A helical minibinder against an archaeal FprA flavoprotein

The target, an FprA family A-type flavoprotein sequence from an Archaeoglobi archaeon: MRVLIAYDSVSGNTEKIAEILQESLRNLGMEVILRRAKEVTAEEIEESDALLIGTPTHNRSPTLQIRGLLKRMEGLKLSGKPGASFGSFGWSGEAPWLVRNAMKALKMNVMEESLRIKREPSEEDIEECRKFAEKFVEFVKN

The starting design, a 66-residue minibinder: MTKEEIEKELEKIRNYTYDIYYAVDGLQDFVKIFIGDEKIVKSLESIKADLVKILKLLDKIDKELN

The predicted pose of the binder on its target:
Amino acid sequence: MRVLIAYDSVSGNTEKIAEILQESLRNLGMEVILRRAKEVTAEEIEESDALLIGTPTHNRSPTLQIRGLLKRMEGLKLSGKPGASFGSFGWSGEAPWLVRNAMKALKMNVMEESLRIKREPSEEDIEECRKFAEKFVEFVKN
Amino acid sequence: MTKEEIEKELEKIRNYTYDIYYAVDGLQDFVKIFIGDEKIVKSLESIKADLVKILKLLDKIDKELN
């Protein structure tokens, strides 16, 4: 089972979350492809069994690169594909919820919980990321 | 200025920093594709690196505030 993690990151905080999720999912037996949103292809999205999308919050929204990715996804057949969102934030952290809603609008099968980590992941946040990965694997298998 | 007001001002600075980062990133792509001047590309990369440093400083300040 292959999980594609597509993310954007400027300060590196969302990238760290993506890397922790990659390791956690691999430890749970998943094949994981990690890609920056700018570089992910339509083929990679369509061939994945599940999709995780990561974004920091910028002006209460996903970043430019993530909004572009979501736009490109409109042309793909994603109905029923499992998905979830994640990201780091400073003060406001709405972007993962907006990504979740966008994936639902694309008719994906989206886990309601988004993973939101304030600033750089702490040791306690690493465990939260691992728990999120476990929930996502359960969600994908069911 | 209250702690909450300081936090809101820090978030504005964060948002401006993101705005500038993506503007510079887009300009850098344009220079790479249509102009091909490596000195300009490297100068724009240096600006992006400083914007990342600003974001890391904002995280540090926000952490000390809370």
């Amino acid at each position: 089972m292959r999980v594609l993690i597509a993310y954007d990151s400027v300060s590196g905080n969302t990238e760290k979350i993506a890397e922790i999720l990659q390791e956690s999912l691999r430890n749970l037996g998943m094949e994981v492809i990690l890609r920056r949103a700018k570089e992910v292809t339509a083929e990679e999205i369509e061939e994945s069994d599940a999709l995780l999308i990561g974004t920091p919050t910028h002006n209460r929204s996903p970043t430019l690169q993530i909004r572009g990715l979501l736009k490109r996804m409109e042309g793909l057949k994603l109905s029923g594909k499992p998905g979830a969102s994640f990201g780091s934030f400073g003060w406001s952290g709405e972007a993962p919820w907006l990504v979740r809603n966008a994936m639902k609008a694309l008719k994906m099968n989206v886990m309601e919980e988004s993973l939101r980590i304030k600033r750089e992941p702490s040791e306690e946040d690493i465990e939260e990321c691992r728990k999120f990965a476990e929930k996502f694997v359960e969600f994908v298998k069911n | 200025m209250t702690k909450e007001e300081i936090e809101k001002e820090l978030e504005k600075i964060r948002n401006y920093t993101y705005d500038i980062y993506y503007a510079v990133d887009g300009l850098q792509d344009f220079v790479k594709i249509f102009i091909g001047d490596e000195k300009i590309v490297k100068s724009l990369e240096s600006i992006k690196a400083d914007l990342v440093k600003i974001l890391k400083l904002l995280d540090k300040i926000d952490k000390e505030l809370n």

The site is built mostly from target loops, which present Val10 and Ser11, His58 and Asn59, Gly90 and Trp91, and Arg119. Target helices add Asn13, Lys38, Leu64 and Gln65, and a strand adds Asp8. The binder lays two helices across this surface. The structures described here, and every verdict on whether binding rises, falls or holds, are computed rather than measured.

When N15Y and Y22T are introduced into the starting design in the first trial, predicted binding declines sharply. Binder Asn15 originally hydrogen-bonds to the target's His58 and Asn59, while binder Tyr22 hydrogen-bonds to target Asp8 and rests against Val10, Thr63 and Leu64. The variant cannot be placed reliably, and either mutation could be responsible.

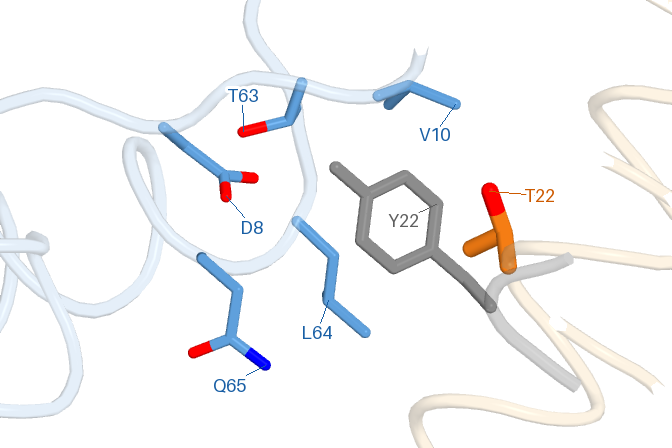
Y22T near target Asp8, Val10, Thr63 and Leu64, with the old side chain gray, the new one orange and target residues blue. Each close-up shows one of several predicted models, with close polar atoms joined by dashes; the text counts only contacts that most of the models share.

Y22R alone appears highly detrimental to predicted binding, and again no dependable complex emerges. Arginine could in principle pair with target Asp8, but a flexible, charged chain is probably a poor substitute for a flat ring beside the target's nonpolar Val10 and Leu64.

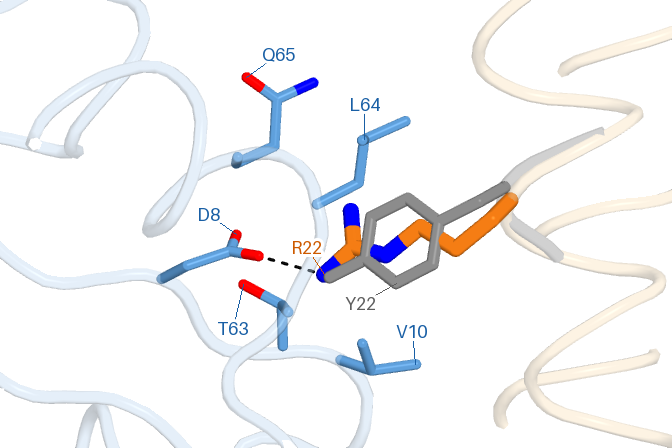
Y22R with target Asp8, Val10, Thr63, Leu64 and Gln65.

The next variant, combining E7A, D25E, V52A and I61L, is predicted to bind the target better and becomes the working design. Binder Glu25 keeps the salt bridge that aspartate made with target Lys38 and, being one carbon longer, also hydrogen-bonds to Gln65. Binder Ala7 settles against target Trp91, which glutamate only grazed, and Ala52 still meets target Val10. Binder position 61 stays off the interface. Elsewhere, binder Lys56 gains contact with target Ser11, while Asp62 stops leaning on target Arg119. The credit cannot be divided among the mutations.

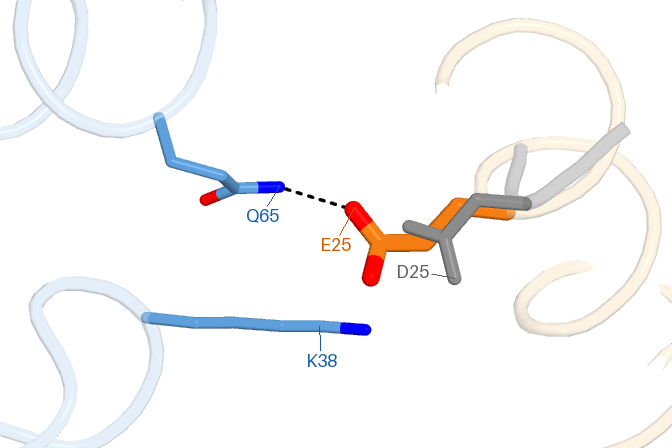
D25E with target Lys38 and Gln65.

With L10M, the modelled hold of the binder on the target is essentially unchanged. Neither leucine nor methionine makes lasting contact from this position in the first helix. A salt bridge appears between binder Asp62 and target Lys118 without evident benefit, and Leu10 stays.

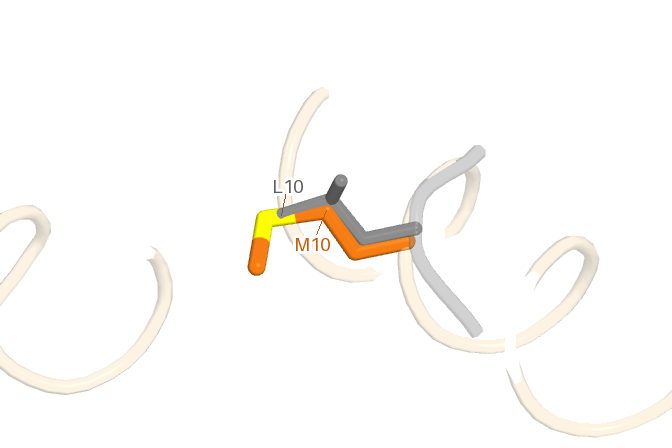
L10M, with no target residue close enough to be drawn.

The variant carrying Y21S, A52L, D59E and N66E is predicted to engage the target far more weakly, and its position is uncertain. In the working design, binder Tyr21 and Ala52 both touch target Val10, Asp59 contacts target Asn13 and Arg119, and the terminal Asn66 is clear of the target. Removing a ring and adding bulk may spoil the fit around Val10, although no mutation is isolated.

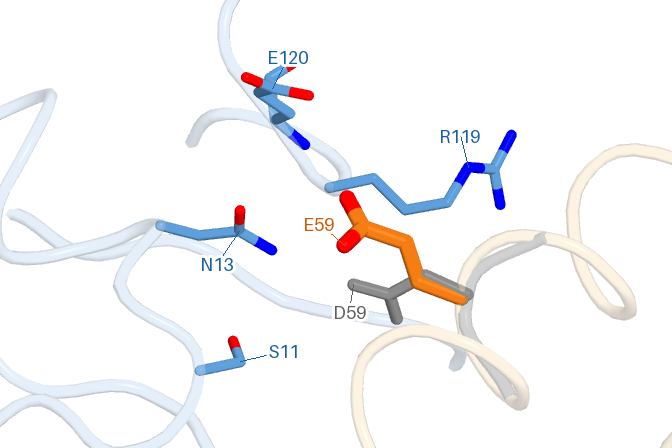
D59E near target Ser11, Asn13 and Arg119, with the variant laid onto the earlier design's pose.

When D19Q is introduced into the working design, predicted binding drops steeply and no trustworthy arrangement is found. Binder Asp19, in the first helix, hydrogen-bonds to target His58. Glutamine can also form hydrogen bonds, but it is longer and neutral, so the histidine seems to need the aspartate's short reach, its charge, or both.

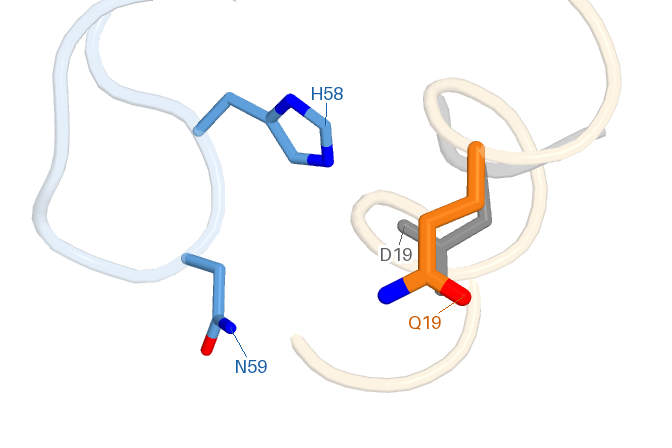
D19Q with target His58 and Asn59.

R14Y appears detrimental to binding in the prediction, and Arg14 stays. The arginine only brushes target Gly90, whereas tyrosine lies against Trp91. Binder Leu10 and Asp62 also reach that tryptophan, and Asp62 rests on target Arg119 again, while binder Ala7 and Lys63 lose their contacts with Trp91 and Arg119 respectively. These exchanges do not clearly explain the decline.

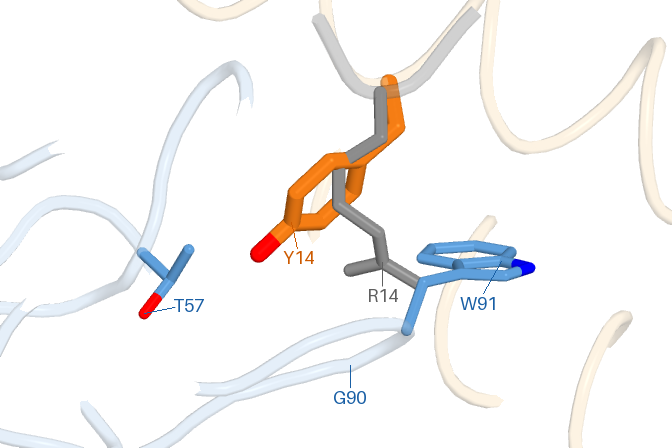
R14Y with target Thr57, Gly90 and Trp91.

A variant with Y18Q, Y22F, D59Y and K63E is predicted to bind much worse, with no credible docking. It gives up the binder Tyr18 ring, which lies against target Val10, Pro56 and His58, and the Tyr22 hydroxyl that bonds to target Asp8. It also alters binder Asp59 and Lys63, both neighbours of target Arg119. With so much disturbed, no single mutation can be blamed.

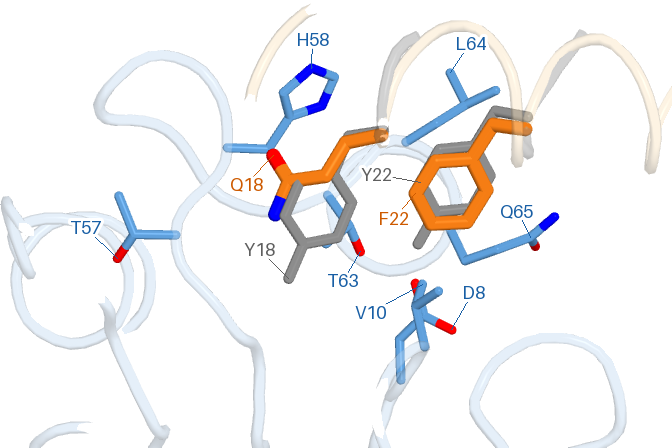
Y22F and Y18Q near target Asp8, Val10, His58 and Leu64, with the variant laid onto the earlier design's pose.

With R14E and L44F, the predicted hold on the target tightens, and both are carried forward. Binder Glu14 lies against target Trp91 and forms a salt bridge with Arg119, as does binder Asp59. Position 44, in the second helix, stays out of contact. Binder Leu10 and Asp62 move onto Trp91 as Ala7 and Lys63 lose their contacts, but the same happens with R14Y. The more plausible advantage is therefore an acid in place of a positive charge near Arg119, though Phe44 may help indirectly.

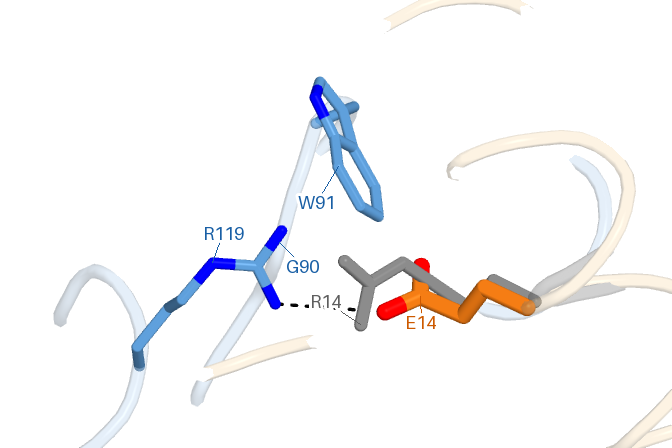
R14E with target Gly90, Trp91 and Arg119.

With A7S and Y21R together, computed engagement with the target fades greatly, and neither is kept. Binder Ser7 gains hydrogen bonds to target Trp91, Arg21 touches target Val10 as tyrosine did, and Tyr22 picks up target His58. However, binder Asn15 loses its hydrogen bonds to target Asn59, and Glu14 its salt bridge to Arg119. The new contacts apparently do not make up for the disturbed ones.

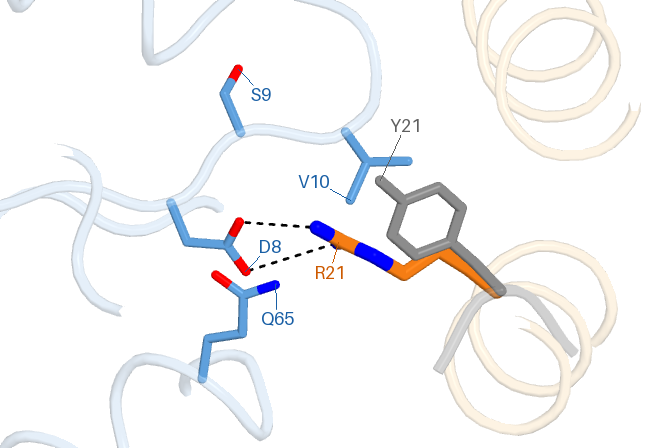
Y21R with target Asp8, Ser9, Val10 and Gln65.

When D59Y is introduced alone, predicted binding improves, and this variant becomes the working design. Binder Asp59, in the second helix, offered a hydrogen bond to target Asn13 and a salt bridge to Arg119. Tyrosine instead spreads across target Ser11, Gly90, Trp91 and Arg119, and binder Lys63 returns to Arg119. Broad ring contact seems to outweigh the lost polar bonds, including the Glu14 salt bridge. The earlier variant containing D59Y thus probably suffered from its other mutations.

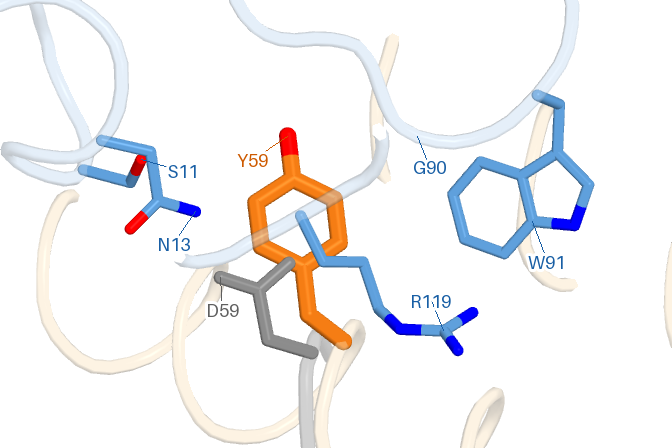
D59Y with target Ser11, Asn13, Gly90, Trp91 and Arg119.

The combination of E14D, E25D, K32E and Y59D appears strongly detrimental to modelled binding. Binder Asp14 still touches target Trp91, Asp25 keeps its bonds to target Lys38 and Gln65, and position 32 remains out of contact. The clearest change is at binder position 59, where aspartate recovers its polar bonds but surrenders the ring's coverage. That reversal likely contributes, though the other mutations may deepen the loss.

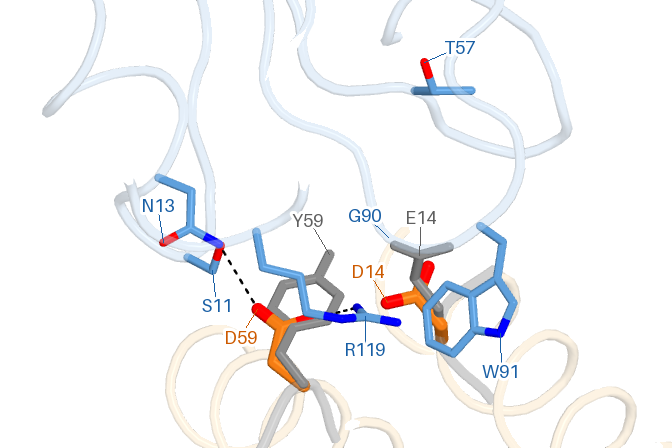
Y59D and E14D with target Asn13, Gly90, Trp91 and Arg119.

The Y59L and D62E variant is expected to bind the target worse. Binder Leu59 merely skims the surface that tyrosine covered, suggesting that nonpolar character alone is not enough there. Binder Glu62 adds a salt bridge to target Lys118 and keeps the one to Arg119, but lacks the hydrogen bond that Asp62 makes to Trp91. A new backbone hydrogen bond from binder Ala7 to that tryptophan does not rescue the pair.

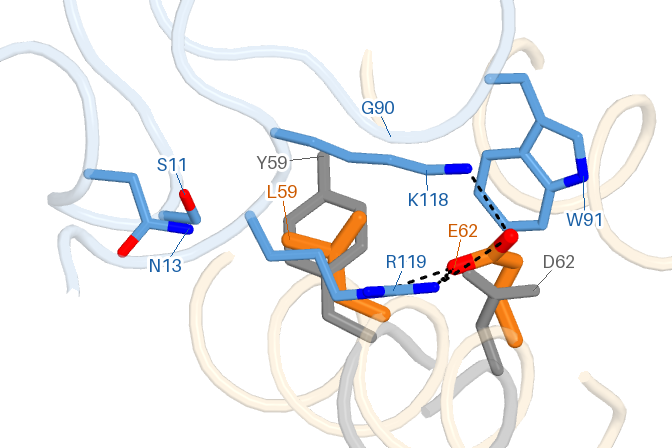
Y59L and D62E with target Ser11, Trp91, Lys118 and Arg119.

With E11N, D19L, A52W and L58T, the predicted hold loosens drastically, leaving no well-defined complex. Binder Glu11 and Leu58, both against target Trp91, are shortened, and Leu19 cannot hydrogen-bond to target His58. Tryptophan may also be too large for the place of binder Ala52 beside target Val10. Given the result with D19Q, losing the aspartate could be sufficient.

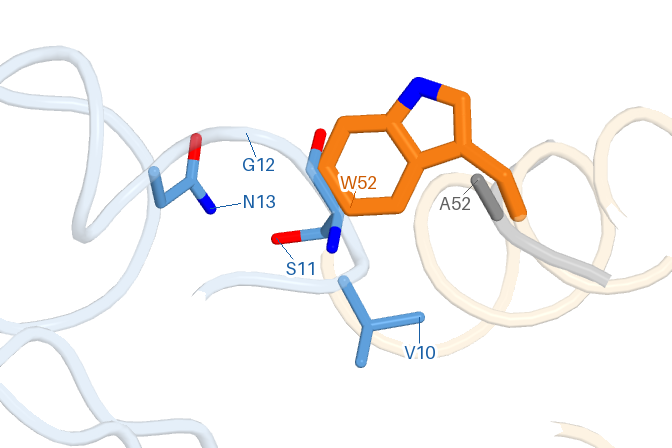
A52W near target Val10, Ser11, Gly12 and Asn13, with the variant laid onto the earlier design's pose.

The variant with L10V, L55I, Y59L and D62Y likely engages the target far less, and its placement is unresolved. In the working design, binder Leu10, Tyr59 and Asp62 gather around target Trp91, while Leu55 rests on target Val10 and Ser11. Besides losing the ring at 59 and the acid at 62, it gains beta-branched residues, which generally suit helices less well than leucine. Any of these may matter.

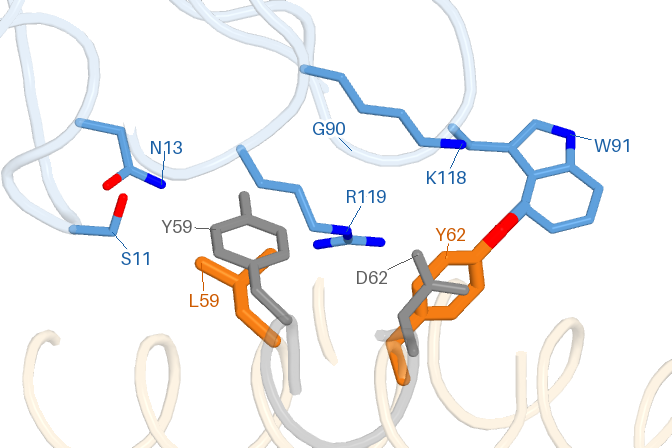
Y59L and D62Y with target Gly90, Trp91, Lys118 and Arg119.

When N15H, Y18Q, A52I and D62M are introduced into the working design, predicted binding falls heavily, and the binder finds no convincing position. Binder Asn15 and Tyr18 both normally engage target His58, so that loop's partners change together. Added bulk beside target Val10 and the loss of the acid facing Arg119 may compound the damage.

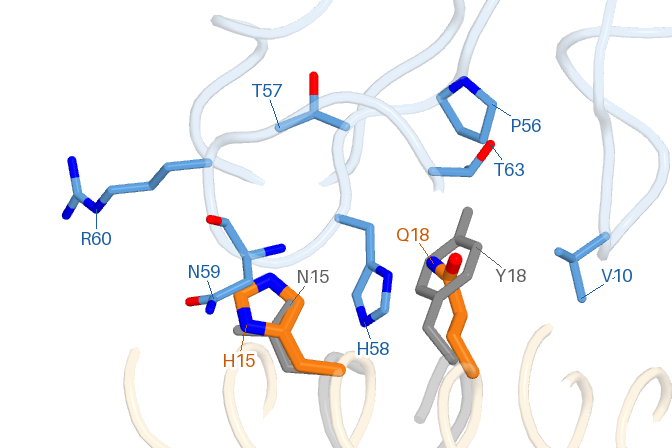
N15H and Y18Q with target Val10, Pro56, His58 and Asn59.

The best design is the one reached with D59Y, which also carries E7A, R14E, D25E, L44F, V52A and I61L. It is predicted to bind far better than the starting design, and its interface is modelled with confidence.

Its sequence: MTKEEIAKELEKIENYTYDIYYAVEGLQDFVKIFIGDEKIVKSFESIKADLAKILKLLYKLDKELN

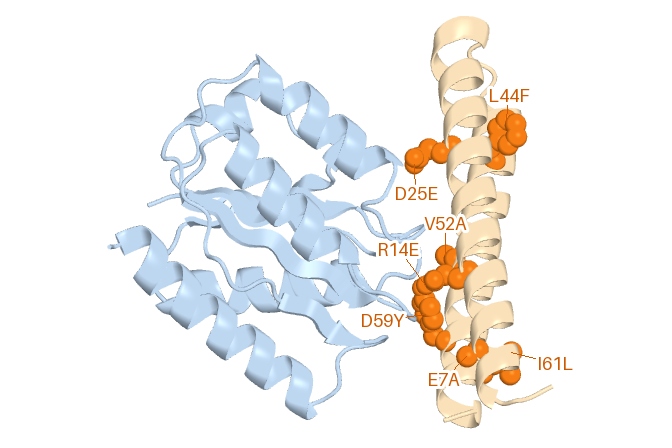
The whole final complex, with the target pale blue, the binder pale orange and side chains that differ from the start as orange spheres.

Along the binder's first helix, the predictions favor short polar side chains, Asn15 and Asp19, facing the target's His58 and Asn59 loop, and tyrosines at 18, 21 and 22 over the patch around target Val10. The evidence is most direct for Asp19 and Tyr22, where single replacements cause large predicted losses. Binder Glu25 and Asp29 supply acids for target Lys38.

Around target Trp91 and Arg119, they favor an aromatic ring at binder position 59, supported by Leu10, Glu11, Glu14 and Leu58 against the tryptophan and by Asp62 bonding to both target residues. Beside target Val10, they favor Leu55 and a small residue at 52, although larger ones were tested only alongside other mutations. They discourage replacing the interface tyrosines, putting tyrosine at 14, and trading established contacts for an extra salt bridge or hydrogen bond.